# Side-chain replacements in a minibinder against thioredoxin

The target, thioredoxin from Eubacteriales: MAARINEQQFEEKVLKADKPVLVDFYSDTCIPCKRMAGVLGEIEDDYDGKLDVFKINVNYEQGLAGKYEVMSAPTLIYFIHGEQQWRLTGVVKREEITKLVTDI

The starting design, an 88-residue minibinder: SEAETERLEAEAEKEVKDDMSKAFEILDKSDKPNAKEVAEDFSRIEMGLFRVIKDAFRKNGPAAAEEVRRILKEAFEGMNEVLEEFKQ

A model of the two together, with the target as the first chain:
């Protein structure tokens, strides 16, 4: 299960990361976010050592949500060396995510 | 006071969470094809409401409570009208 991070941890764990990072912007009330969390948990397990997965609560990390123009939950953003590569909004299938992360 | 402001702000945030949880549950149980799009719209509204609450209490302290209550009431009345199409 992806760890929840705040803005300070985002700098260290996402922007300064050596490995690619998937960041899940979610909210506690969002039922589709729970489905996305399940999919991302499977990906975290399968790609252990190859990429990291974190989650950010959009209602409490409003500065980060604003900075990355996250307008709704769930939103998934893929980072490599702190640079945004792509994003997906809403719940997507595992295959949509794995296709994008394996084309490194 | 800052303590009173924080308490009132937290109460407003809790009201949003409680009402949004009910709304998302209705949408999640629905078989209607556009339920996903409406849930995304409601997610945008929730994010906006949290921002409005923070901004109002930052600007006006405890005096923001009446304005915030009015905004939340109007927002959820509108969302509840939409939700009627998604209840069985």
């Amino acid at each position: 299960m992806a760890a929840r991070i705040n803005e300070q941890q985002f700098e260290e764990k996402v922007l300064k990361a050596d490995k690619p990072v998937l960041v899940d912007f979610y909210s506690d009330t969002c039922i589709p976010c729970k489905r996305m969390a399940g999919v991302l948990g499977e990906i975290e397990d399968d790609y252990d050592g190859k990429l990291d997965v974190f989650k950010i609560n959009v209602n409490y990390e409003q500065g980060l949500a604003g900075k990355y123009e996250v307008m709704s939950a769930p939103t998934l953003i893929y980072f490599i060396h702190g640079e945004q590569q792509w994003r997906l909004t809403g719940v997507v299938k595992r295959e949509e995510i794995t296709k994008l992360v394996t084309d490194i | 006071s800052e303590a009173e402001t924080e308490r009132l702000e937290a109460e407003a945030e809790k009201e949003v969470k409680d009402d949004m949880s009910k709304a998302f549950e209705i949408l999640d149980k629905s078989d209607k094809p556009n339920a996903k799009e409406v849930a995304e719209d409601f997610s945008r509204i929730e994010m906006g409401l949290f921002r409005v609450i923070k901004d109002a209490f930052r600007k006006n302290g405890p005096a923001a409570a009446e304005e915030v209550r009015r905004i939340l009431k109007e927002a959820f009345e509108g969302m509840n009208e939409v939700l009627e199409e998604f209840k069985q």

The site lies around the target's C30, part of the conserved redox motif, and extends over neighbouring loops. From helix 1 of the binder, K17, M20 and F24 gather around target T29, while binder D28 meets target I31 and R35. From helix 2, E46 hydrogen-bonds to target S27, T29 and N59, and S43 to the backbone of target A73. Binder M47 and F50 cover the target's V58 to Y60 stretch.

All structures and outcomes described here are predictions from modelling, and none has been checked by experiment.

## 1. K32->L

K32->L is predicted to be damaging relative to the starting design. Binder K32 sits in a loop and makes no lasting contact with the target, yet with leucine there the complex has no reliable predicted arrangement. The contacts do not explain this result.

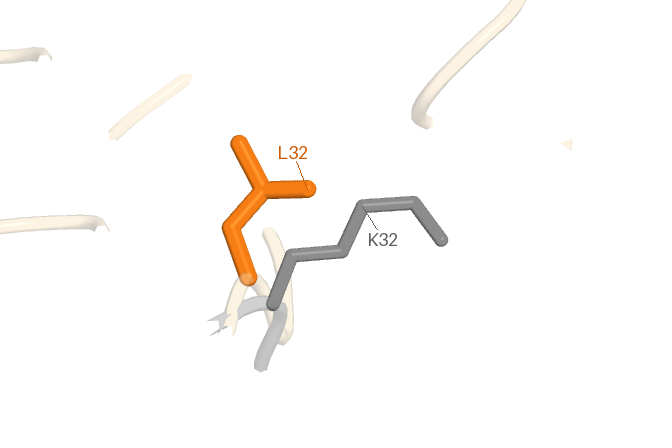
K32->L, with the old side chain in gray and the new one in orange; target residues, blue in the close-ups, are too distant to appear here. In every panel, a dashed line is a polar contact in that particular model; the text follows the consensus of the predictions, so the two can differ.

## 2. E46->P

The calculation disfavors E46->P. The glutamate in helix 2 hydrogen-bonds to target S27, T29 and N59, whereas the proline variant cannot be placed on the target with confidence. Proline cannot supply those bonds and also lacks the backbone NH that a helix relies on, so either effect could be responsible.

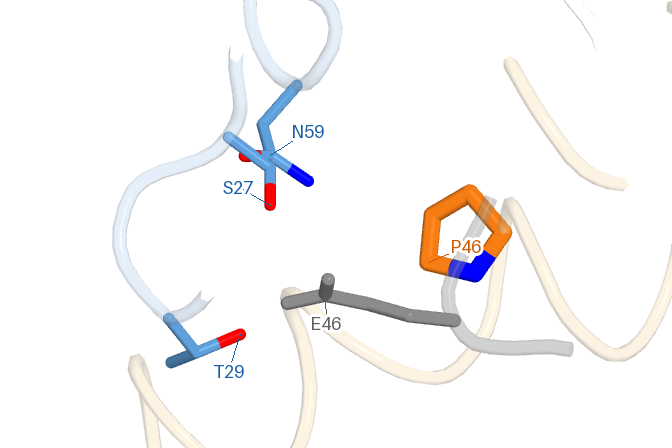
E46->P beside target S27, T29 and N59.

## 3. D28->M

D28->M is expected to hurt. Binder D28, in helix 1, rests against target I31 and forms a salt bridge with target R35. With methionine, the binder's position becomes uncertain. A neutral side chain might still cover the isoleucine but cannot form the salt bridge, which suggests that the charge is useful here.

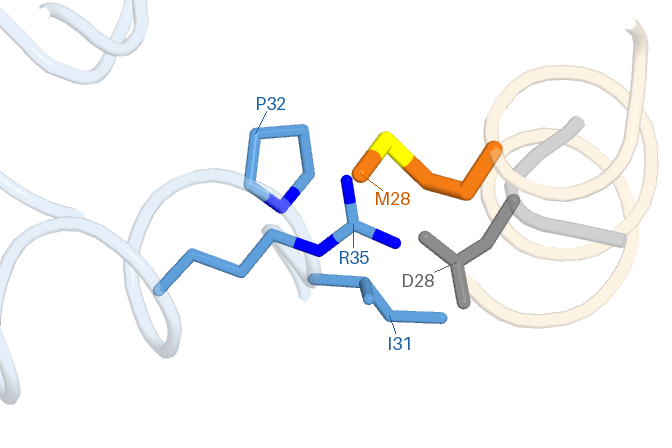
Binder D28->M with target I31, P32 and R35.

## 4. E46->H

E46->H is disfavored, and the starting design remains the best design so far. No dependable binding mode emerges to replace the glutamate's bonds to target S27, T29 and N59. Histidine can form hydrogen bonds, but its largely neutral ring is probably a poor substitute for a carboxylate among these hydroxyl and amide groups.

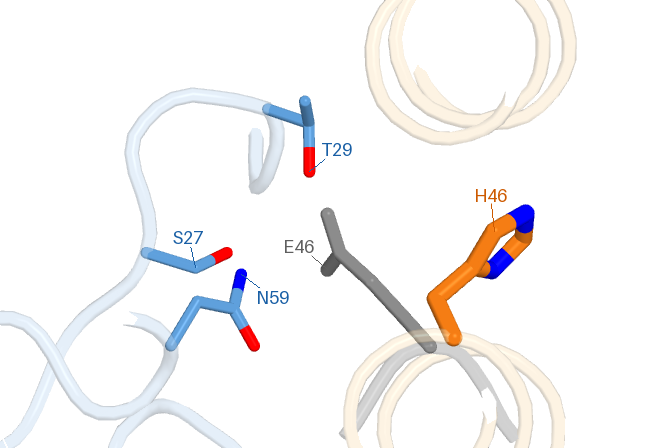
E46->H, overlaid on the earlier design's pose, with target S27, T29 and N59.

## 5. F24->W

F24->W is predicted to be highly advantageous. Phenylalanine at this helix 1 position lies against target T29 and C30. Tryptophan keeps those contacts and extends over target I31 and P32, and elsewhere binder E13 gains a hydrogen bond to target Y60. The larger indole ring plausibly buries more of the nonpolar surface next to the cysteine. This variant becomes the best design so far, and W24 is carried forward.

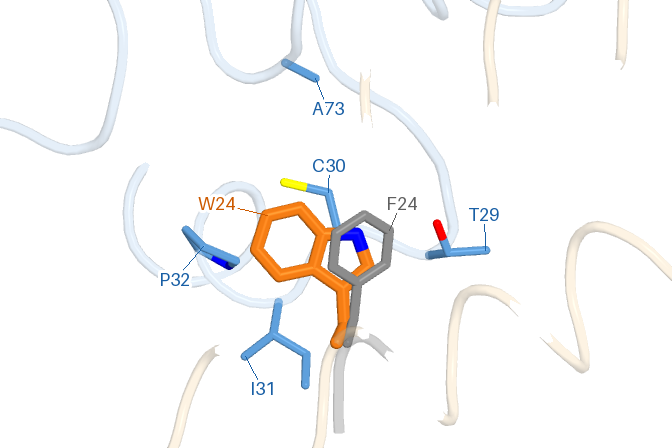
F24->W among target T29, C30, I31, P32 and A73.

## 6. A56->K

A56->K is favored by the calculation. Neither alanine nor lysine at this helix 2 position touches the target consistently, so the contacts offer no explanation. An effect on the binder's own helix or surface charge is possible but speculative. The best design so far now carries F24->W + A56->K.

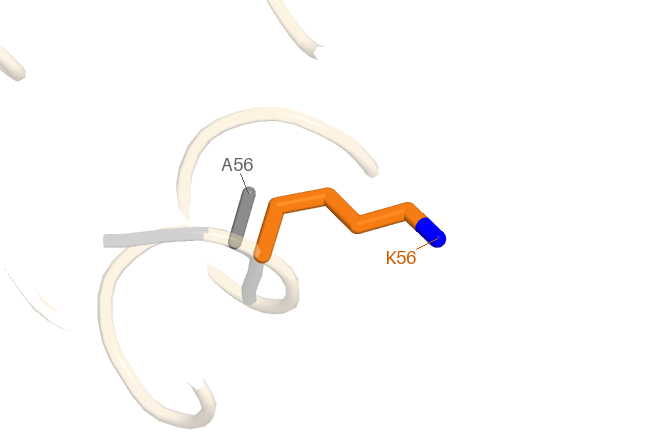
A56->K, with no target residue near enough to be drawn.

## 7. M20->Y

M20->Y is expected to hurt considerably and is not kept. Both side chains reach from helix 1 to target T29, but the surroundings shift. Binder E46 loses its hydrogen bond to target S27 and its packing against target N59, and binder E13 no longer lies against target Y60. New contacts, from binder E25 to target I31 and from binder E46 to target T29, evidently do not compensate. A rigid ring may fit less easily than flexible methionine beside this polar cluster.

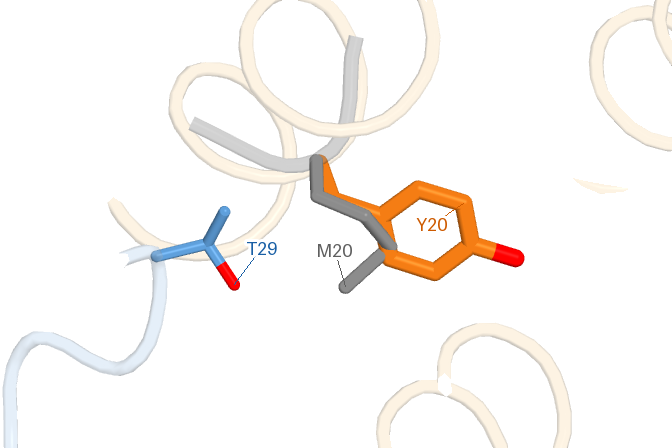
M20->Y next to target T29.

## 8. M47->W

The calculation strongly disfavors M47->W. In the best design so far, this helix 2 methionine nestles against target V58 and S72, while the tryptophan variant has no well-defined placement. The space between these target loops probably accepts a slender chain more readily than a broad indole.

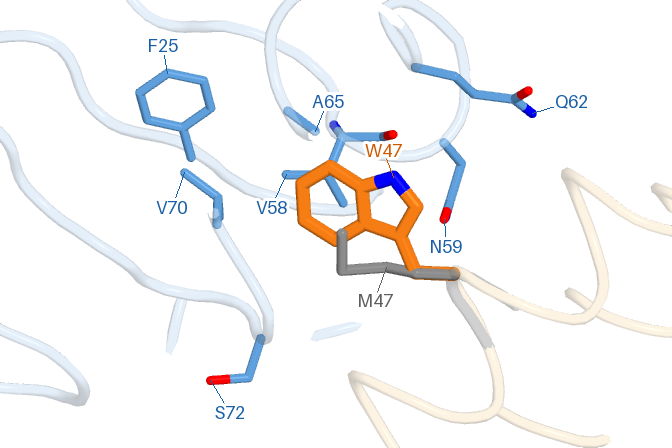
M47->W, superimposed on the earlier design's pose, with target F25, V58, N59, Q62, A65, V70 and S72.

## 9. E46->D

E46->D is predicted to be very damaging. In the best design so far, the glutamate hydrogen-bonds to target S27 and T29 and leans on target N59. Aspartate hydrogen-bonds to all of them, and binder M47 gains a contact with target V70. However, binder E13 loses its hydrogen bond to target Y60, and both E13 and K17 stop packing against that tyrosine. The shorter side chain may satisfy its own partners only by shifting the binder at the expense of helix 1.

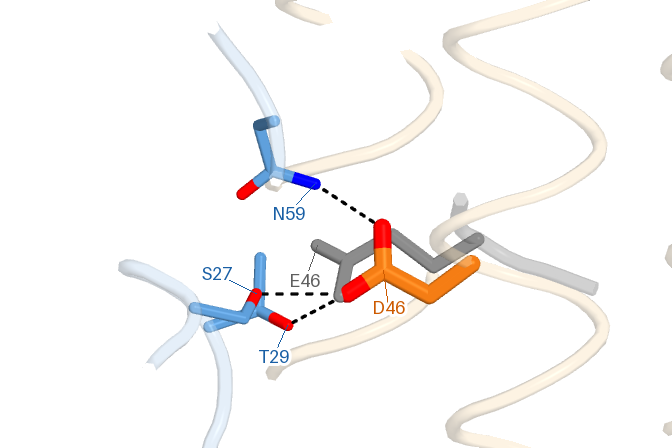
E46->D facing target S27, T29 and N59.

## 10. E13->D

E13->D is heavily disfavored. The glutamate in helix 1 lies against target Y60 and hydrogen-bonds to it, whereas aspartate makes no persistent contact. Binder F50 also loses its packing with target Y60, as does binder R51 with target Q62. The charge is unchanged, so reach is the likely issue.

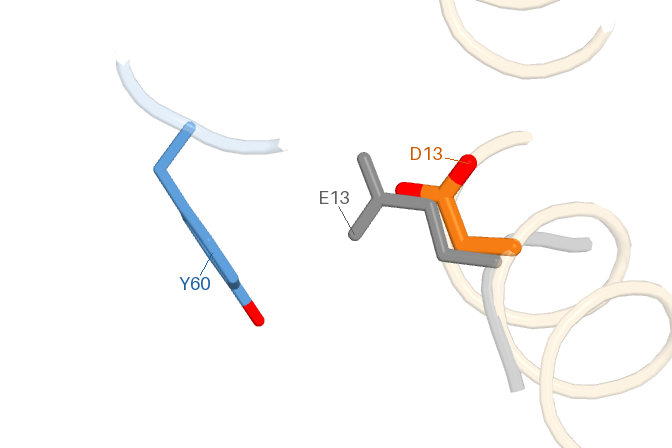
E13->D with target Y60.

## 11. S43->D

S43->D is expected to hurt badly. The serine in helix 2 touches target S72 and hydrogen-bonds to the backbone of target A73. With aspartate, the model settles on no convincing complex. A charged group held close to the target backbone may cost more to strip of water than it recovers in bonding.

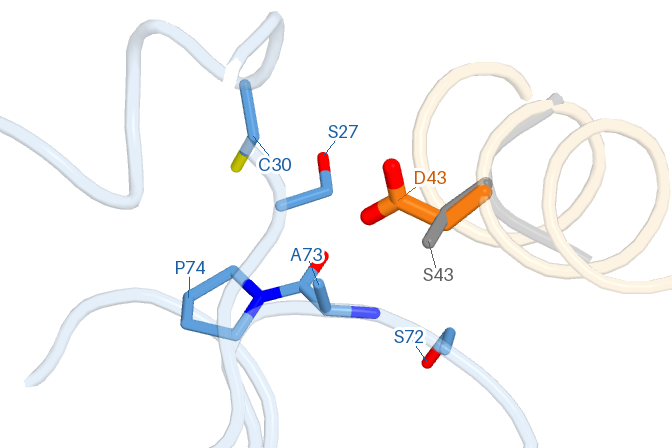
S43->D, laid over the earlier design's pose, with target S27, C30, S72, A73 and P74.

## 12. R51->K

R51->K is predicted to be tolerated, with essentially no change. The arginine in helix 2 rests against target Q62, which lysine only grazes. Either long, positive side chain seems adequate, suggesting that this packing contributes little. The best design so far retains R51.

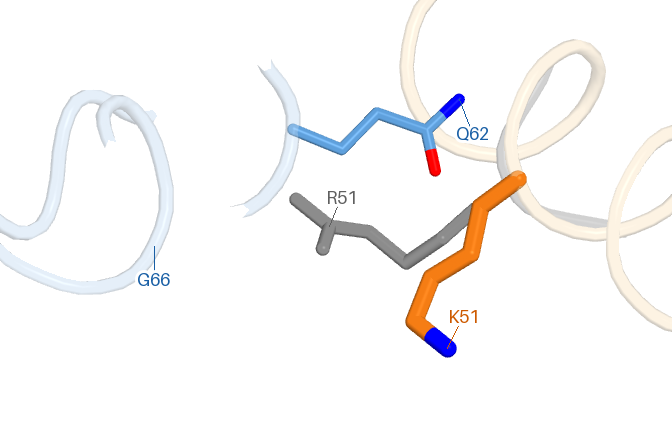
R51->K near target Q62 and G66.

## 13. S43->A

The calculation strongly disfavors S43->A. Alanine lacks the hydroxyl that bonds to the backbone of target A73, and the variant has no trustworthy placement. Since alanine adds neither bulk nor charge, the missing hydrogen bond is the simplest explanation. Together with the aspartate result, this points to a need for a neutral polar group.

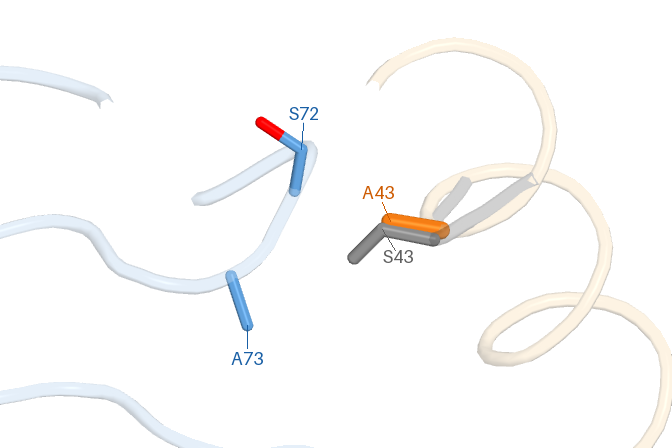
S43->A, overlaid on the earlier design's pose, with target S72 and A73.

## 14. R44->L

R44->L is predicted to be severely damaging. In the best design so far, this helix 2 arginine only brushes target M71. Leucine sits more fully against it, and binder E40 gains a contact with target S72, but binder S43 loses its bond to the backbone of target A73. The added nonpolar contact appears to be a poor trade for that hydrogen bond.

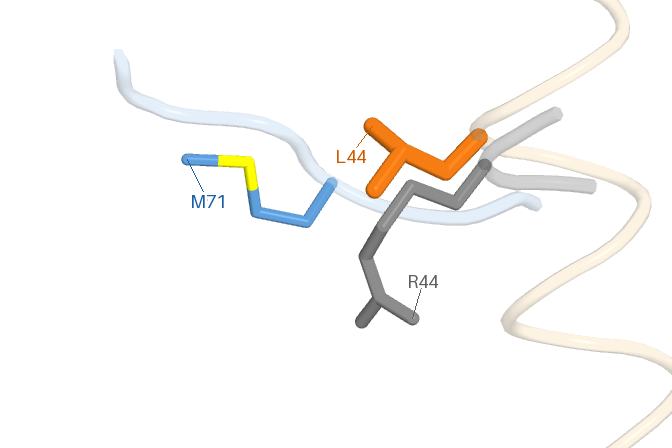
R44->L alongside target M71.

## 15. W24->Y

W24->Y is disfavored by a wide margin. Tyrosine still covers target T29, C30 and I31 but misses P32, and binder E13 loses its packing against target Y60. Phenylalanine also falls short of the target proline, which supports the inference that the indole's extra coverage matters. W24 stays.

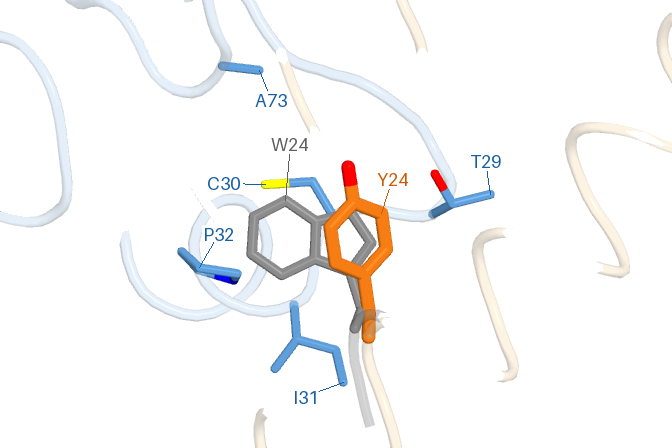
W24->Y with target T29, C30, I31, P32 and A73.

## 16. E46->Y

E46->Y is expected to hurt greatly. The glutamate's contacts with target S27, T29 and N59 give way to an uncertain binding mode, probably because tyrosine is bulky and uncharged. With proline, histidine and aspartate also disfavored, the position seems to need both the carboxylate and the length of glutamate.

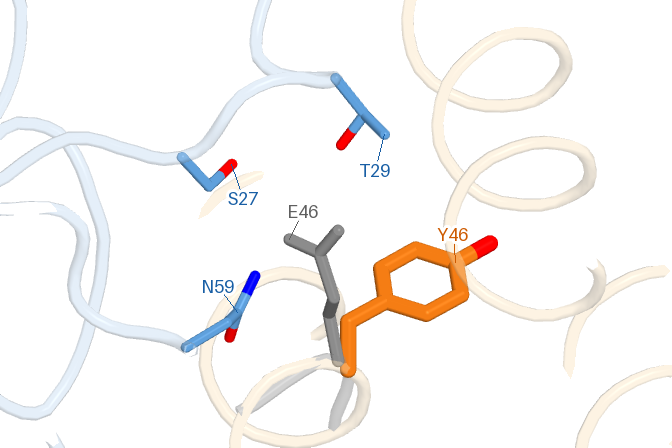
E46->Y, superimposed on the earlier design's pose, with target S27, T29 and N59.

## 17. S43->Q

S43->Q is expected to help and is kept. Glutamine preserves the contact with target S72 and the hydrogen bond to the backbone of target A73, and now also packs against A73. Binder E40 comes to rest on target S72, while binder R51 and the backbone of binder M47 gain hydrogen bonds to target Q62. In exchange, R51 gives up its packing there, and binder E46 loses its bond to target S27. Unlike alanine or aspartate, glutamine is both neutral and polar, so it plausibly fills the serine's role while offering more surface.

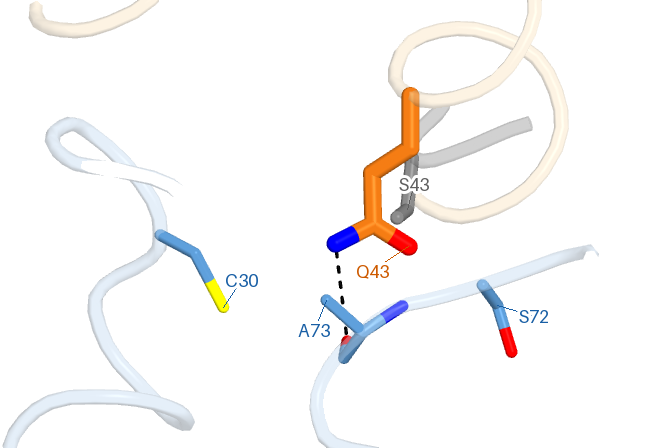
S43->Q with target C30, S72 and A73.

## The final design

The best design overall carries F24->W + A56->K + S43->Q. The calculation favors it strongly over the starting design, and its interface is predicted with confidence.

Final sequence: SEAETERLEAEAEKEVKDDMSKAWEILDKSDKPNAKEVAEDFQRIEMGLFRVIKDKFRKNGPAAAEEVRRILKEAFEGMNEVLEEFKQ

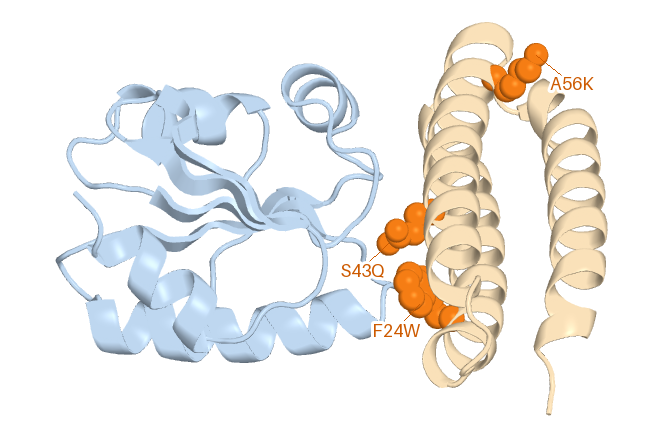
The whole final complex, with the target in pale blue, the binder in pale orange and the side chains that differ from the start as orange spheres.

## What this target wants from a binder

On helix 1 of the binder, the predictions favor tryptophan at 24, broad enough to span target T29 through P32, and a flexible methionine at 20. They also favor an acid at 28 opposite target R35, and a glutamate at 13 long enough to reach target Y60. Binder K17 and F50 also contact that tyrosine, although no variant tests them.

On helix 2, the predictions favor glutamate at 46 for the polar cluster around target T29 and N59, and a slim nonpolar chain at 47 against target V58. Position 43 does best with a neutral side chain that hydrogen-bonds to the backbone of target A73, with glutamine ahead of serine. Position 51 tolerates lysine, at least alongside S43. Lysines at 32 and 56 are preferred to the alternatives modelled, for reasons the contacts do not reveal.

The calculations argue against rings at binder positions 20, 46 and 47, a smaller ring at 24, shorter acids at 13 and 46, and alanine or aspartate at 43. They also disfavor leucine at 44, where closer local packing comes with the loss of the neighbouring hydrogen bond to the target backbone.